The target was a plasmid stabilization protein from Opitutae.

Target sequence: MKVEYHKSFERDLRRVRDQNLLDRVEAVLVELEGSEVLDSIANIKAMKGHPDYFRVRIGGFRLGFKRIGGGVRIIRFLSRGDIYRKFP

Starting nanobody, numbered sequentially along the chain: QVQLVESGGGLVQAGGSLRLSCAASGSFSIFNVMGWYRQAPGKERELVAAITFIGDTNYADSVKGRFTISRDNAKNTVYLQMNSLKPEDTAVYYCNFAKYWDFYEGTPPDTYWGKGTPVTVSS

The two are predicted to dock like this:
């Protein structure tokens, strides 16, 4: 599926000074690109009350994204606590 | 390790156009900021244009409206379309791949530079 990026994801990445963590994020993005359905993505959950919004667990962080026509838009990469307060 | 190879430089008359390309080989992160810098004789190297993995761009004021940066993540390649060239654009142009945080903090990057491609704009 197609993967798009929101500017807020770019801002979140500025705070991540851990190349190993960024490599894991990249691996999830590759998995998303290679998948036809979201249900096959490891560690994925829908955001409660937001049917088109999802998050993927990556260690203590969460990759937050929106399902859109033809793919997904990556929006946030935040700590576990922050993702549930600030996303969507 | 990443190796960067620039191409597309040369001699052109004022008002002309050139397209620079920079292809990366080896391992690199899609999160690197890709950029073009230039250095004229006796001057310091300066940013010309940069583009992030999401396609967000940043241009030096002296080139806005004339130059366009783009990237092809599948080919690991960054481009600089240079239109309406001026003698002041004469310099060696270098491509650069920088870590995201190094670029925004202005920290000298633990990053890779190309060898440079000379551009000469005659009046």
């Amino acid at each position: 599926m197609k993967v798009e990026y929101h500017k807020s994801f770019e801002r979140d990445l500025r705070r991540v000074r851990d190349q190993n963590l960024l490599d894991r994020v990249e691996a999830v993005l590759v998995e998303l690109e290679g998948s036809e359905v979201l249900d096959s993505i490891a560690n994925i959950k829908a955001m409660k009350g937001h049917p088109d919004y999802f998050r993927v667990r990556i260690g203590g962080f969460r990759l937050g994204f929106k399902r859109i026509g033809g793919g997904v838009r990556i929006i946030r990469f935040l700590s576990r606590g922050d993702i549930y307060r600030k996303f969507p | 390790q990443v190796q960067l190879v620039e191409s597309g430089g040369g001699l052109v008359q004022a008002g002309g156009s050139l397209r620079l390309s920079c292809a990366a080989s080896g391992s690199f992160s899609i999160f690197n900021v890709m950029g073009w810098y230039r250095q004229a004789p006796g001057k310091e190297r300066e940013l010309v244009a940069a583009i992030t993995f999401i396609g967000d761009t940043n241009y030096a004021d002296s080139v806005k409206g004339r130059f366009t940066i783009s990237r092809d993540n599948a080919k690991n390649t960054v481009y600089l379309q240079m239109n309406s060239l001026k003698p002041e654009d004469t310099a060696v142009y270098y491509c650069n791949f920088a870590k995201y945080w190094d670029f925004y903090e202005g920290t000298p990057p633990d990053t890779y530079w190309g060898k440079g491609t000379p551009v000469t704009v005659s009046s």

Nothing was tested at the bench, so all structures and effects on binding described here are a model's predictions.

## Variant 1

The first variant, p.Thr52Ser/p.Asn58Glu/p.Lys99Gly/p.Glu105Asp, was predicted to be harmless but no help, and the starting design stayed. In the binder's CDR2 loop, Ser52 lost threonine's hydrogen bond to target Glu10. In CDR3, the shorter Asp105 lost glutamate's salt bridge to target Arg17. Positions 58 and 99 had little contact to lose. Binder Ile30 and Trp101 gained contacts with target Leu29 and Arg14, respectively, which may have compensated.

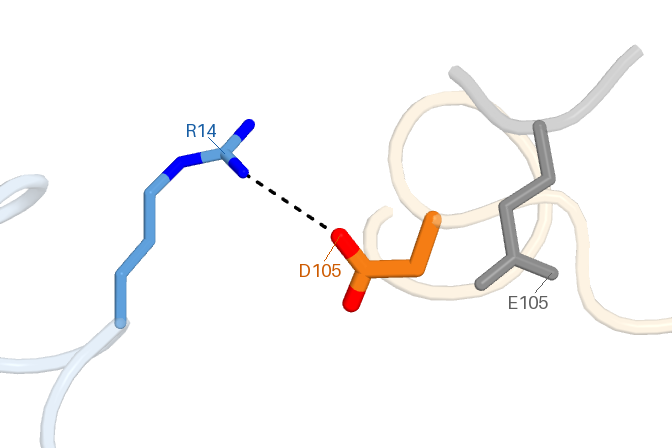
The p.Glu105Asp change near target Arg14, with the old binder laid onto the new pose, the old side chain gray, the new one orange and target residues blue. Here and below, any dashes link polar atoms that lie close in one sampled model; the text follows the consensus of the predictions, so the two can differ.

## Variant 2

With p.Ile30Tyr/p.Ile54Asn, the modelled interface deteriorated, and the starting design was kept. The binder's Ile30, in CDR1, had rested against target Glu26, and its Ile54 against target Tyr5, Lys7 and Glu10. A bulky ring and a polar amide may have been poor substitutes for these nonpolar side chains, but the model could not place the variant reliably.

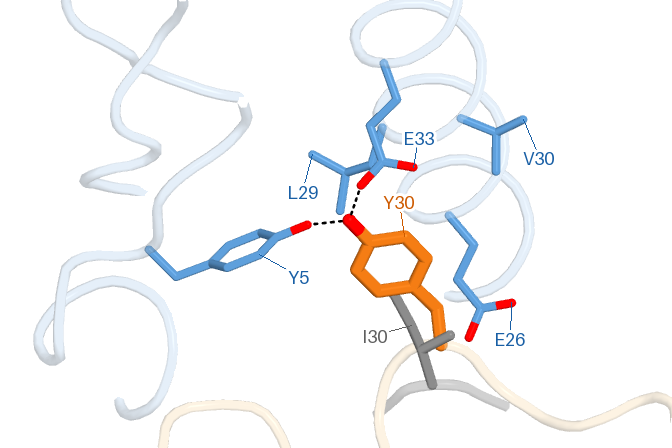
The p.Ile30Tyr change with target Tyr5, Glu26, Leu29, Val30 and Glu33.

## Variant 3

The pair p.Phe31Ile/p.Asp56Ser came out ahead in the prediction and became the best design so far. Binder Phe31 had spread across target Phe9, Leu13, Leu22, Val25, Glu26 and Leu29, all in helices. The smaller Ile31 kept Leu13 and Leu29 and made a backbone hydrogen bond to Glu26, while neighbouring Ile30 reached target Leu29 and Val30.

Binder Asp56 had formed a salt bridge with target Lys7 but sat near the like-charged Glu10. Neutral Ser56 hydrogen-bonded to Glu10 instead, although binder Tyr100 lost its own bond to that residue. A better CDR1 fit, relief of repulsion, or both could explain the gain.

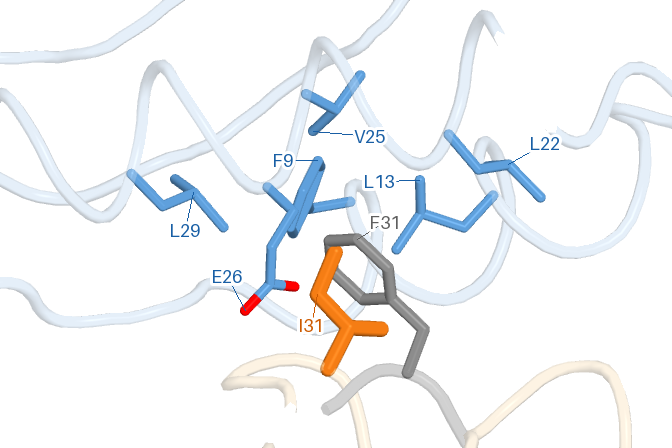
The p.Phe31Ile change among target Phe9, Leu13, Leu22, Val25, Glu26 and Leu29.

## Variant 4

The changes p.Thr52Tyr/p.Tyr100Asp were predicted to be harmful and were dropped. Binder Tyr52 still touched target Glu10, but hydrogen-bonded to Arg14 instead. The ring of binder Tyr100 had lain against both those residues, whereas Asp100 only grazed target Gln19. Long charged side chains offer nonpolar stems for a ring to cover, and a short aspartate probably could not do that job.

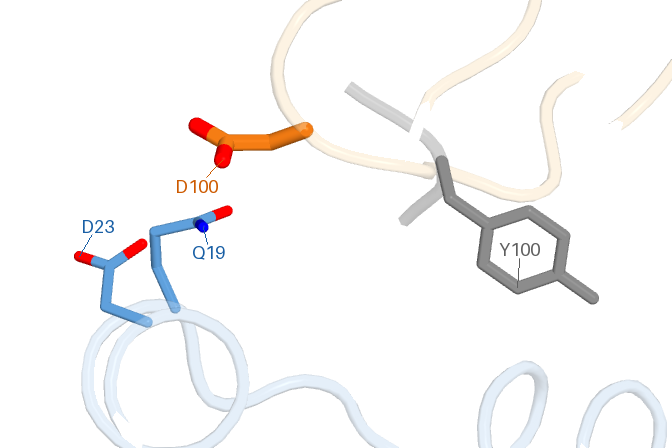
The p.Tyr100Asp change near target Gln19 and Asp23, with the old binder laid onto the new pose.

## Variant 5

By the model, p.Ile31Phe/p.Ser56Asp/p.Asn58Ile/p.Pro109Thr was less likely to bind than the best design so far. Binder Asp56 regained its salt bridge to target Lys7, along with its unfavourable closeness to Glu10. Phe31 lacked the backbone hydrogen bond to target Glu26, and binder Ile30 lost target Val30. Positions 58 and 109 made no lasting contact, so undoing the changes of variant 3 was the likeliest cause.

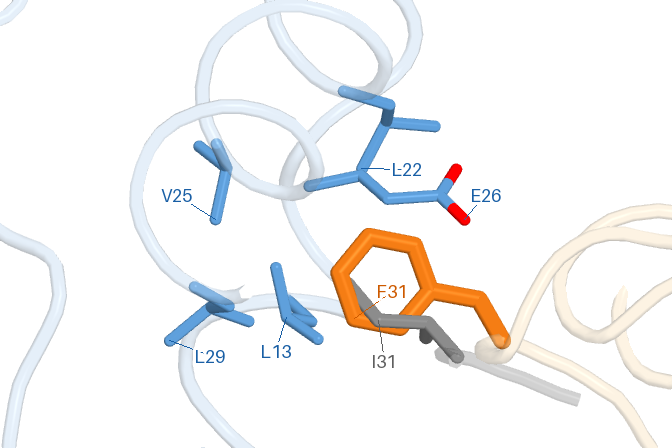
The p.Ile31Phe change with target Leu13, Leu22, Val25, Glu26 and Leu29.

## Variant 6

Next, p.Ile30Leu/p.Ile31Leu/p.Thr52Ile/p.Trp101Arg fell behind in the prediction. The binder's new leucines kept much the same neighbours, though position 31 lost its backbone hydrogen bond. Ile52 had no hydroxyl to offer target Glu10, and Ser56 also lost its bond there, while Tyr100 regained one. Binder Arg101 bonded to the backbone of target Val16 and still touched Leu22, but gave up tryptophan's contact with Gln19. No single change could be blamed.

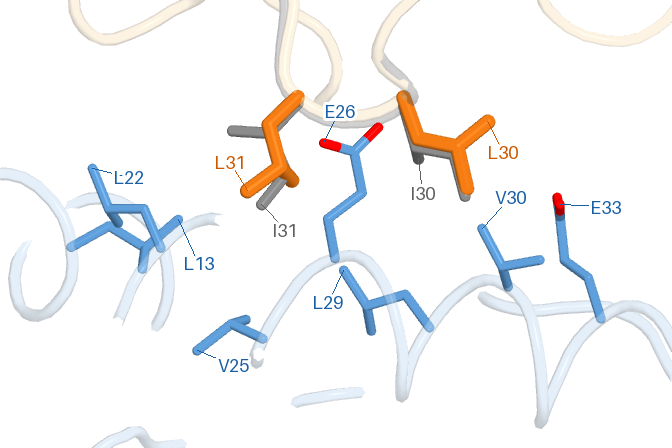
The p.Ile30Leu/p.Ile31Leu changes with target Leu13, Glu26, Leu29 and Val30.

## Variant 7

The modelled interface improved with p.Phe28Ile/p.Tyr100Phe/p.Phe103Tyr/p.Pro109Ala, and all four changes were carried forward. Binder Phe100 kept tyrosine's contacts with target Glu10 and Arg14 and added Leu13. The hydroxyl had made no steady bond since variant 3, so removing it may have let the ring settle nearer the leucine at little cost. The other new residues did not steadily touch the target, although they could have influenced loop shape.

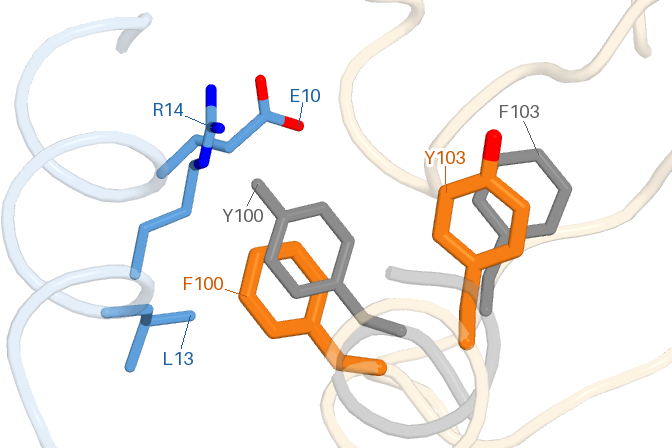
The p.Tyr100Phe/p.Phe103Tyr changes with target Glu10, Leu13 and Arg14.

## Variant 8

A set of CDR3 changes, p.Lys99Ser/p.Trp101Arg/p.Tyr103Leu/p.Tyr104Phe, was predicted to be harmful. Binder Phe104 lost tyrosine's contact with target Arg14, while positions 99 and 103 mattered little to the contacts. Arg101 retained target Arg17 and Leu22 and again bonded to the Val16 backbone. However, it replaced a broad ring with a positive charge beside a target arginine, which may have outweighed that bond.

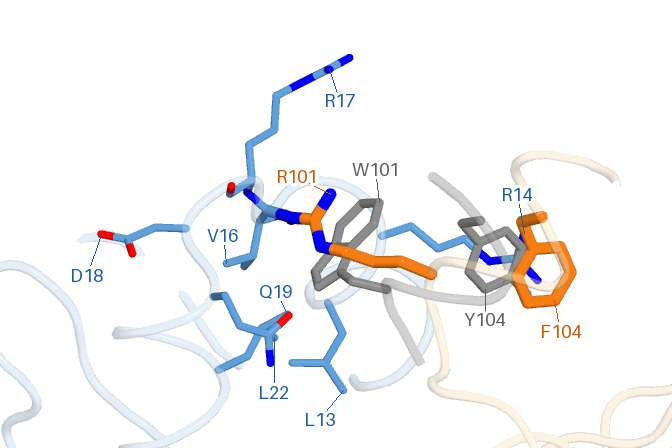
The p.Trp101Arg/p.Tyr104Phe changes with target Arg14, Val16, Arg17 and Leu22.

## Variant 9

Under p.Ile31Phe/p.Asn32Ser/p.Asn58Ile, the modelled interface deteriorated sharply. Binder Phe31 extended to target Phe9 and Val25 but lost the backbone hydrogen bond to Glu26, which now bonded to binder Ser29. Positions 32 and 58 had no stable target contact before or after. The contacts did not explain so large a drop, and touching more of the target was no guarantee of a better fit.

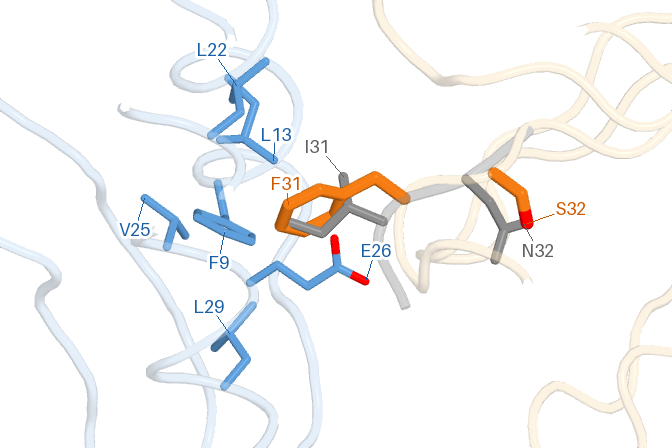
The p.Ile31Phe/p.Asn32Ser changes with target Phe9, Leu13, Val25, Glu26 and Leu29.

## Variant 10

The combination p.Ile31Leu/p.Thr52Ser/p.Glu105Gln was more likely to bind, by the model, and replaced the best design so far. Binder Leu31 stayed against target Leu13 and Leu29 without the backbone bond, and Ser52 kept the hydrogen bond to target Glu10.

The contacts changed most at binder position 105. Glutamate had made a salt bridge with target Arg17. Glutamine lay along Arg17, hydrogen-bonded to it, and also bonded to the backbone of target Arg14 and Val16. An amide can donate as well as accept hydrogen bonds, which plausibly suited this turn from helix into loop. Binder Trp101 also gained target Asp18.

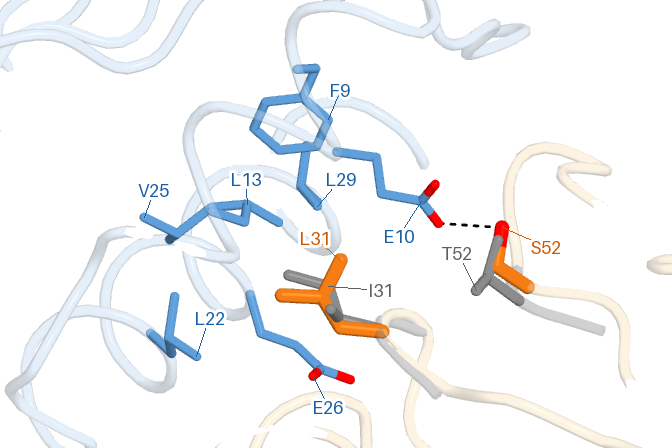
The p.Ile31Leu/p.Thr52Ser changes with target Glu10, Leu13 and Leu29.

## Variant 11

The prediction put p.Leu31Phe/p.Ser52Thr/p.Gln105Glu/p.Thr111Ser far behind. Binder Glu105 traded glutamine's hydrogen-bond network for the salt bridge to target Arg17. Phe31 again spread over the target's helices, while binder Ile30 lost target Val30 and Trp101 lost Asp18. Thr52 still bonded to target Glu10, and position 111 stayed clear of the interface. The lost network and a ring that disturbed its neighbour were both plausible causes.

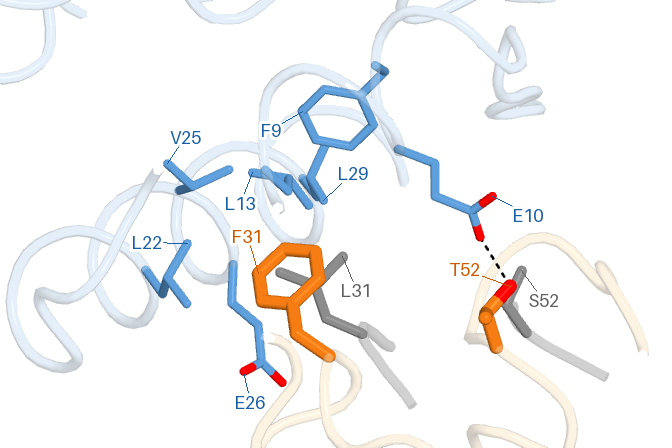
The p.Leu31Phe/p.Ser52Thr changes with target Phe9, Glu10, Leu13, Leu22 and Leu29.

## Variant 12

Making p.Leu31Ile/p.Thr107Ser left the design less likely to bind, by the model. Binder Ile31 added target Val25 and Glu26, including the backbone hydrogen bond, and binder Trp101 gained target Val16. Those gains did not explain the result. Since position 107 had no steady contact, the comparison suggested that leucine's shape suited position 31 better in this design, though an indirect effect of Ser107 remained possible.

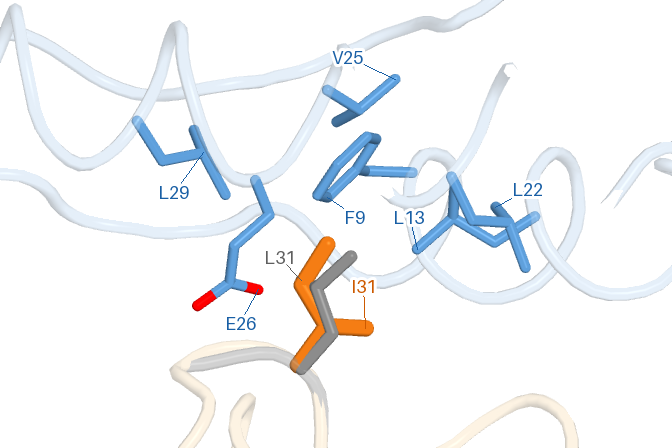
The p.Leu31Ile change with target Leu13, Val25, Glu26 and Leu29.

## Variant 13

The changes p.Ser29Asp/p.Leu31Ile/p.Ile54Glu were predicted to be harmful. Binder Asp29 sat close to target Glu26. Binder Glu54 kept isoleucine's neighbours and added target His6, but brought its charge near Glu10. Repulsion at both sites was plausible, even with a new hydrogen bond from binder Tyr104 to target Arg14. Ile31 behaved as in variant 12 and may have shared the blame.

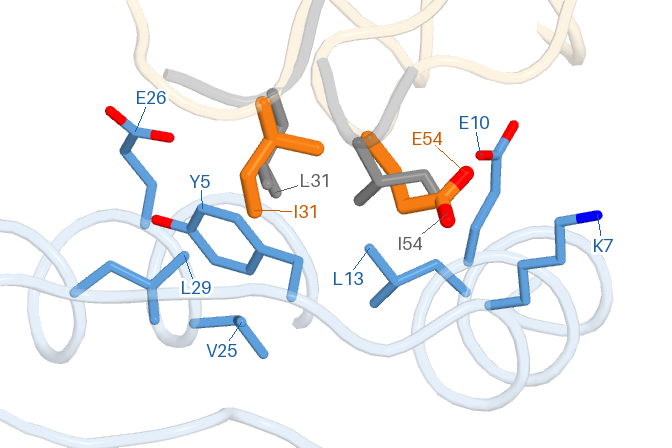
The p.Leu31Ile/p.Ile54Glu changes with target Tyr5, Lys7, Glu10, Leu13 and Glu26.

## Variant 14

With p.Leu31Arg/p.Ser56Asn/p.Trp101Ser/p.Tyr104Trp, the design was much less likely to bind, by the model, and its placement was uncertain. The changes put a charge where the binder had met target Leu13 and Leu29, and removed the ring that had covered target Arg17, Asp18, Gln19 and Leu22. They also replaced binder residues touching target Glu10 and Arg14. Any of these could have contributed.

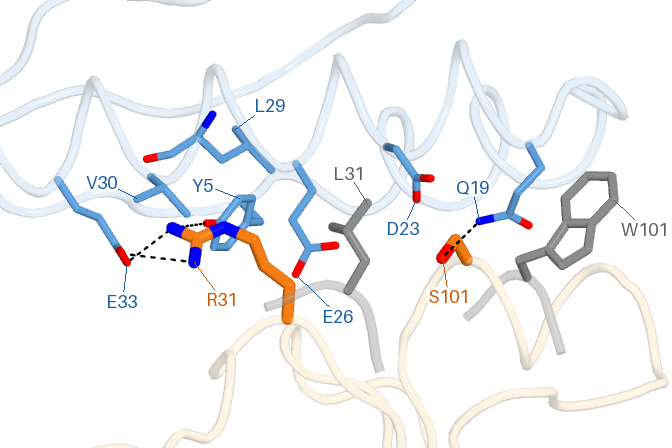
The p.Leu31Arg/p.Trp101Ser changes with target Tyr5, Gln19, Asp23, Glu26 and Leu29.

## Variant 15

The pair p.Leu31Asn/p.Ser52Tyr came out far behind in the prediction, again without a trustworthy binding arrangement. Asparagine is close to leucine in size but polar, so it probably suited target Leu13 and Leu29 poorly. Tyrosine put a large ring where the binder's small serine had bonded to target Glu10.

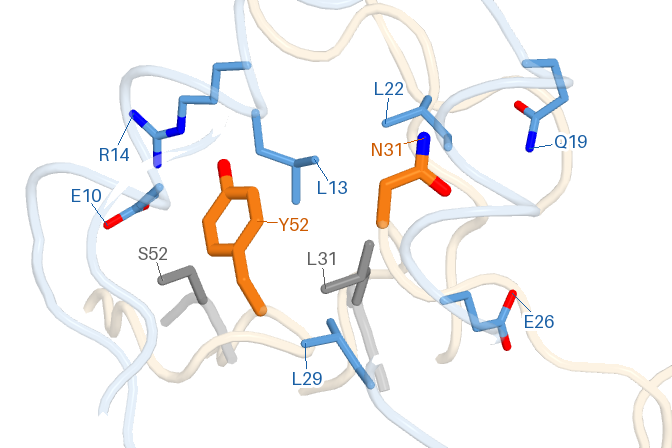
The p.Leu31Asn/p.Ser52Tyr changes with target Glu10, Leu13, Arg14 and Leu29.

## Variant 16

The modelled interface deteriorated greatly with p.Ser29His/p.Ser52Arg/p.Ile54Tyr. Despite its opposite charge, binder Arg52 made no lasting contact with target Glu10, and Ser56 lost its bond there too. Binder Tyr54 lost target Lys7, and Trp101 lost Asp18. New contacts from binder His29 to target Glu26 and from Tyr104 to Glu10 did not make up the difference. The larger side chains may have crowded CDR2 out of position.

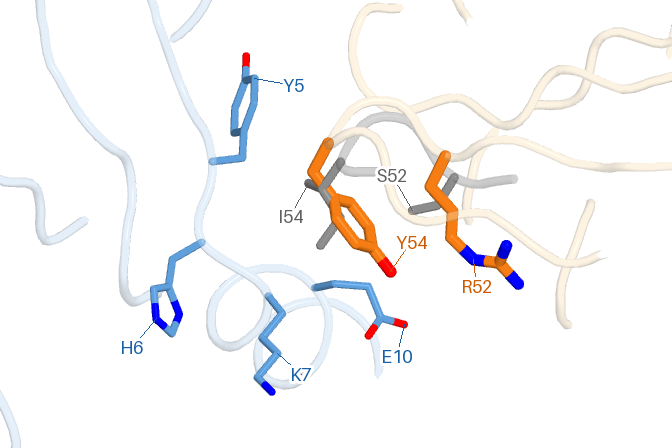
The p.Ile54Tyr/p.Ser52Arg changes with target Tyr5, His6, Lys7 and Glu10.

## Variant 17

The set p.Asn58Ala/p.Phe100Leu/p.Gln105Ser was predicted to be harmful. Binder Leu100 kept target Leu13 but lost Glu10 and Arg14. Ser105, apparently too short, made none of glutamine's bonds, and binder Trp101 lost target Asp18. Position 58 remained out of contact. Binder Phe53 and Tyr104 picked up target Glu10, but seemingly could not offset the losses in CDR3.

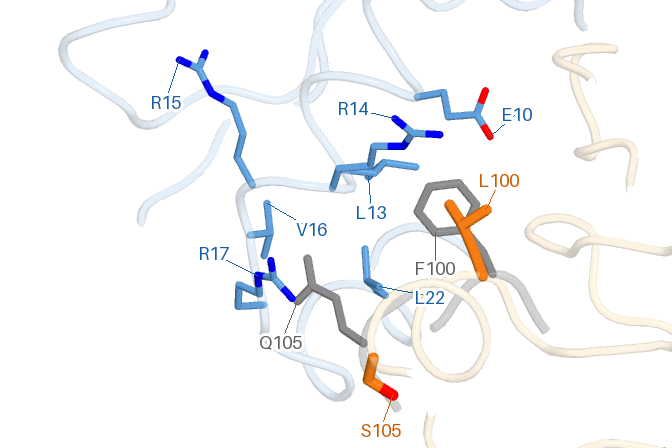
The p.Phe100Leu/p.Gln105Ser changes with target Glu10, Leu13, Arg14, Val16 and Arg17.

## Variant 18

The prediction placed p.Val33Pro/p.Phe100Leu/p.Gln105Ser far behind the best design so far. The CDR3 losses of variant 17 recurred, although binder Leu100 now reached target Leu22. Pro33 did not steadily touch the target, yet binder Ile30 lost target Val30 and Leu31 lost Leu29, while Ser29 bonded to Glu26. Proline restricts the backbone and may have distorted CDR1.

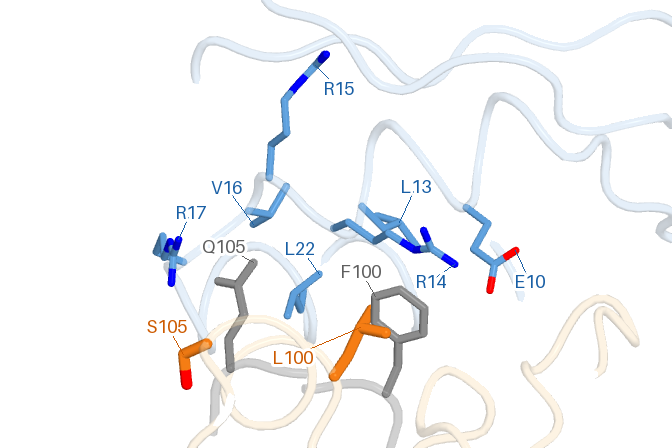
The p.Phe100Leu/p.Gln105Ser changes with target Leu13, Arg14, Arg17 and Leu22.

## The final design

Variant 10 was the best overall, with a confidently modelled interface that came out far ahead of the start in the prediction. It carried p.Phe28Ile/p.Phe31Leu/p.Thr52Ser/p.Asp56Ser/p.Tyr100Phe/p.Phe103Tyr/p.Glu105Gln/p.Pro109Ala.

Final sequence: QVQLVESGGGLVQAGGSLRLSCAASGSISILNVMGWYRQAPGKERELVAAISFIGSTNYADSVKGRFTISRDNAKNTVYLQMNSLKPEDTAVYYCNFAKFWDYYQGTPADTYWGKGTPVTVSS

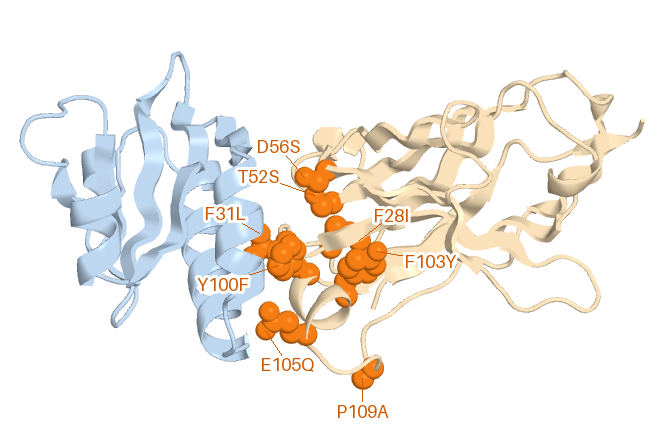
The whole final complex, with the target pale blue, the binder pale orange and side chains that differ from the start as orange spheres.

Because changes always came in groups, the preferences at individual positions are inferences. In CDR1, the predictions favor medium-sized aliphatic side chains, with binder Ile30 against target Glu26, Leu29 and Val30, and Leu31 against Leu13 and Leu29. In CDR2, they favor small neutral hydroxyls at 52 and 56 to bond with target Glu10. Between these, the unchanged Phe53 covers target Tyr5, Phe9 and Leu13, and Ile54 meets Tyr5, Lys7 and Glu10.

In CDR3, the predictions favor rings: binder Phe100 across target Glu10, Leu13 and Arg14, Trp101 over Arg17, Asp18, Gln19 and Leu22, and Tyr104 against Arg14. Position 105 is best served by a long neutral amide that reaches both target Arg17 and the nearby backbone.

They weigh against aromatic, polar or charged side chains at binder position 31, bulk at 52, proline at 33, replacing the CDR3 rings, and acidic residues near target Glu10 or Glu26. Although this surface carries many charges, the predictions favor meeting it with well-fitted nonpolar groups and neutral hydrogen-bonding partners, even at the cost of salt bridges.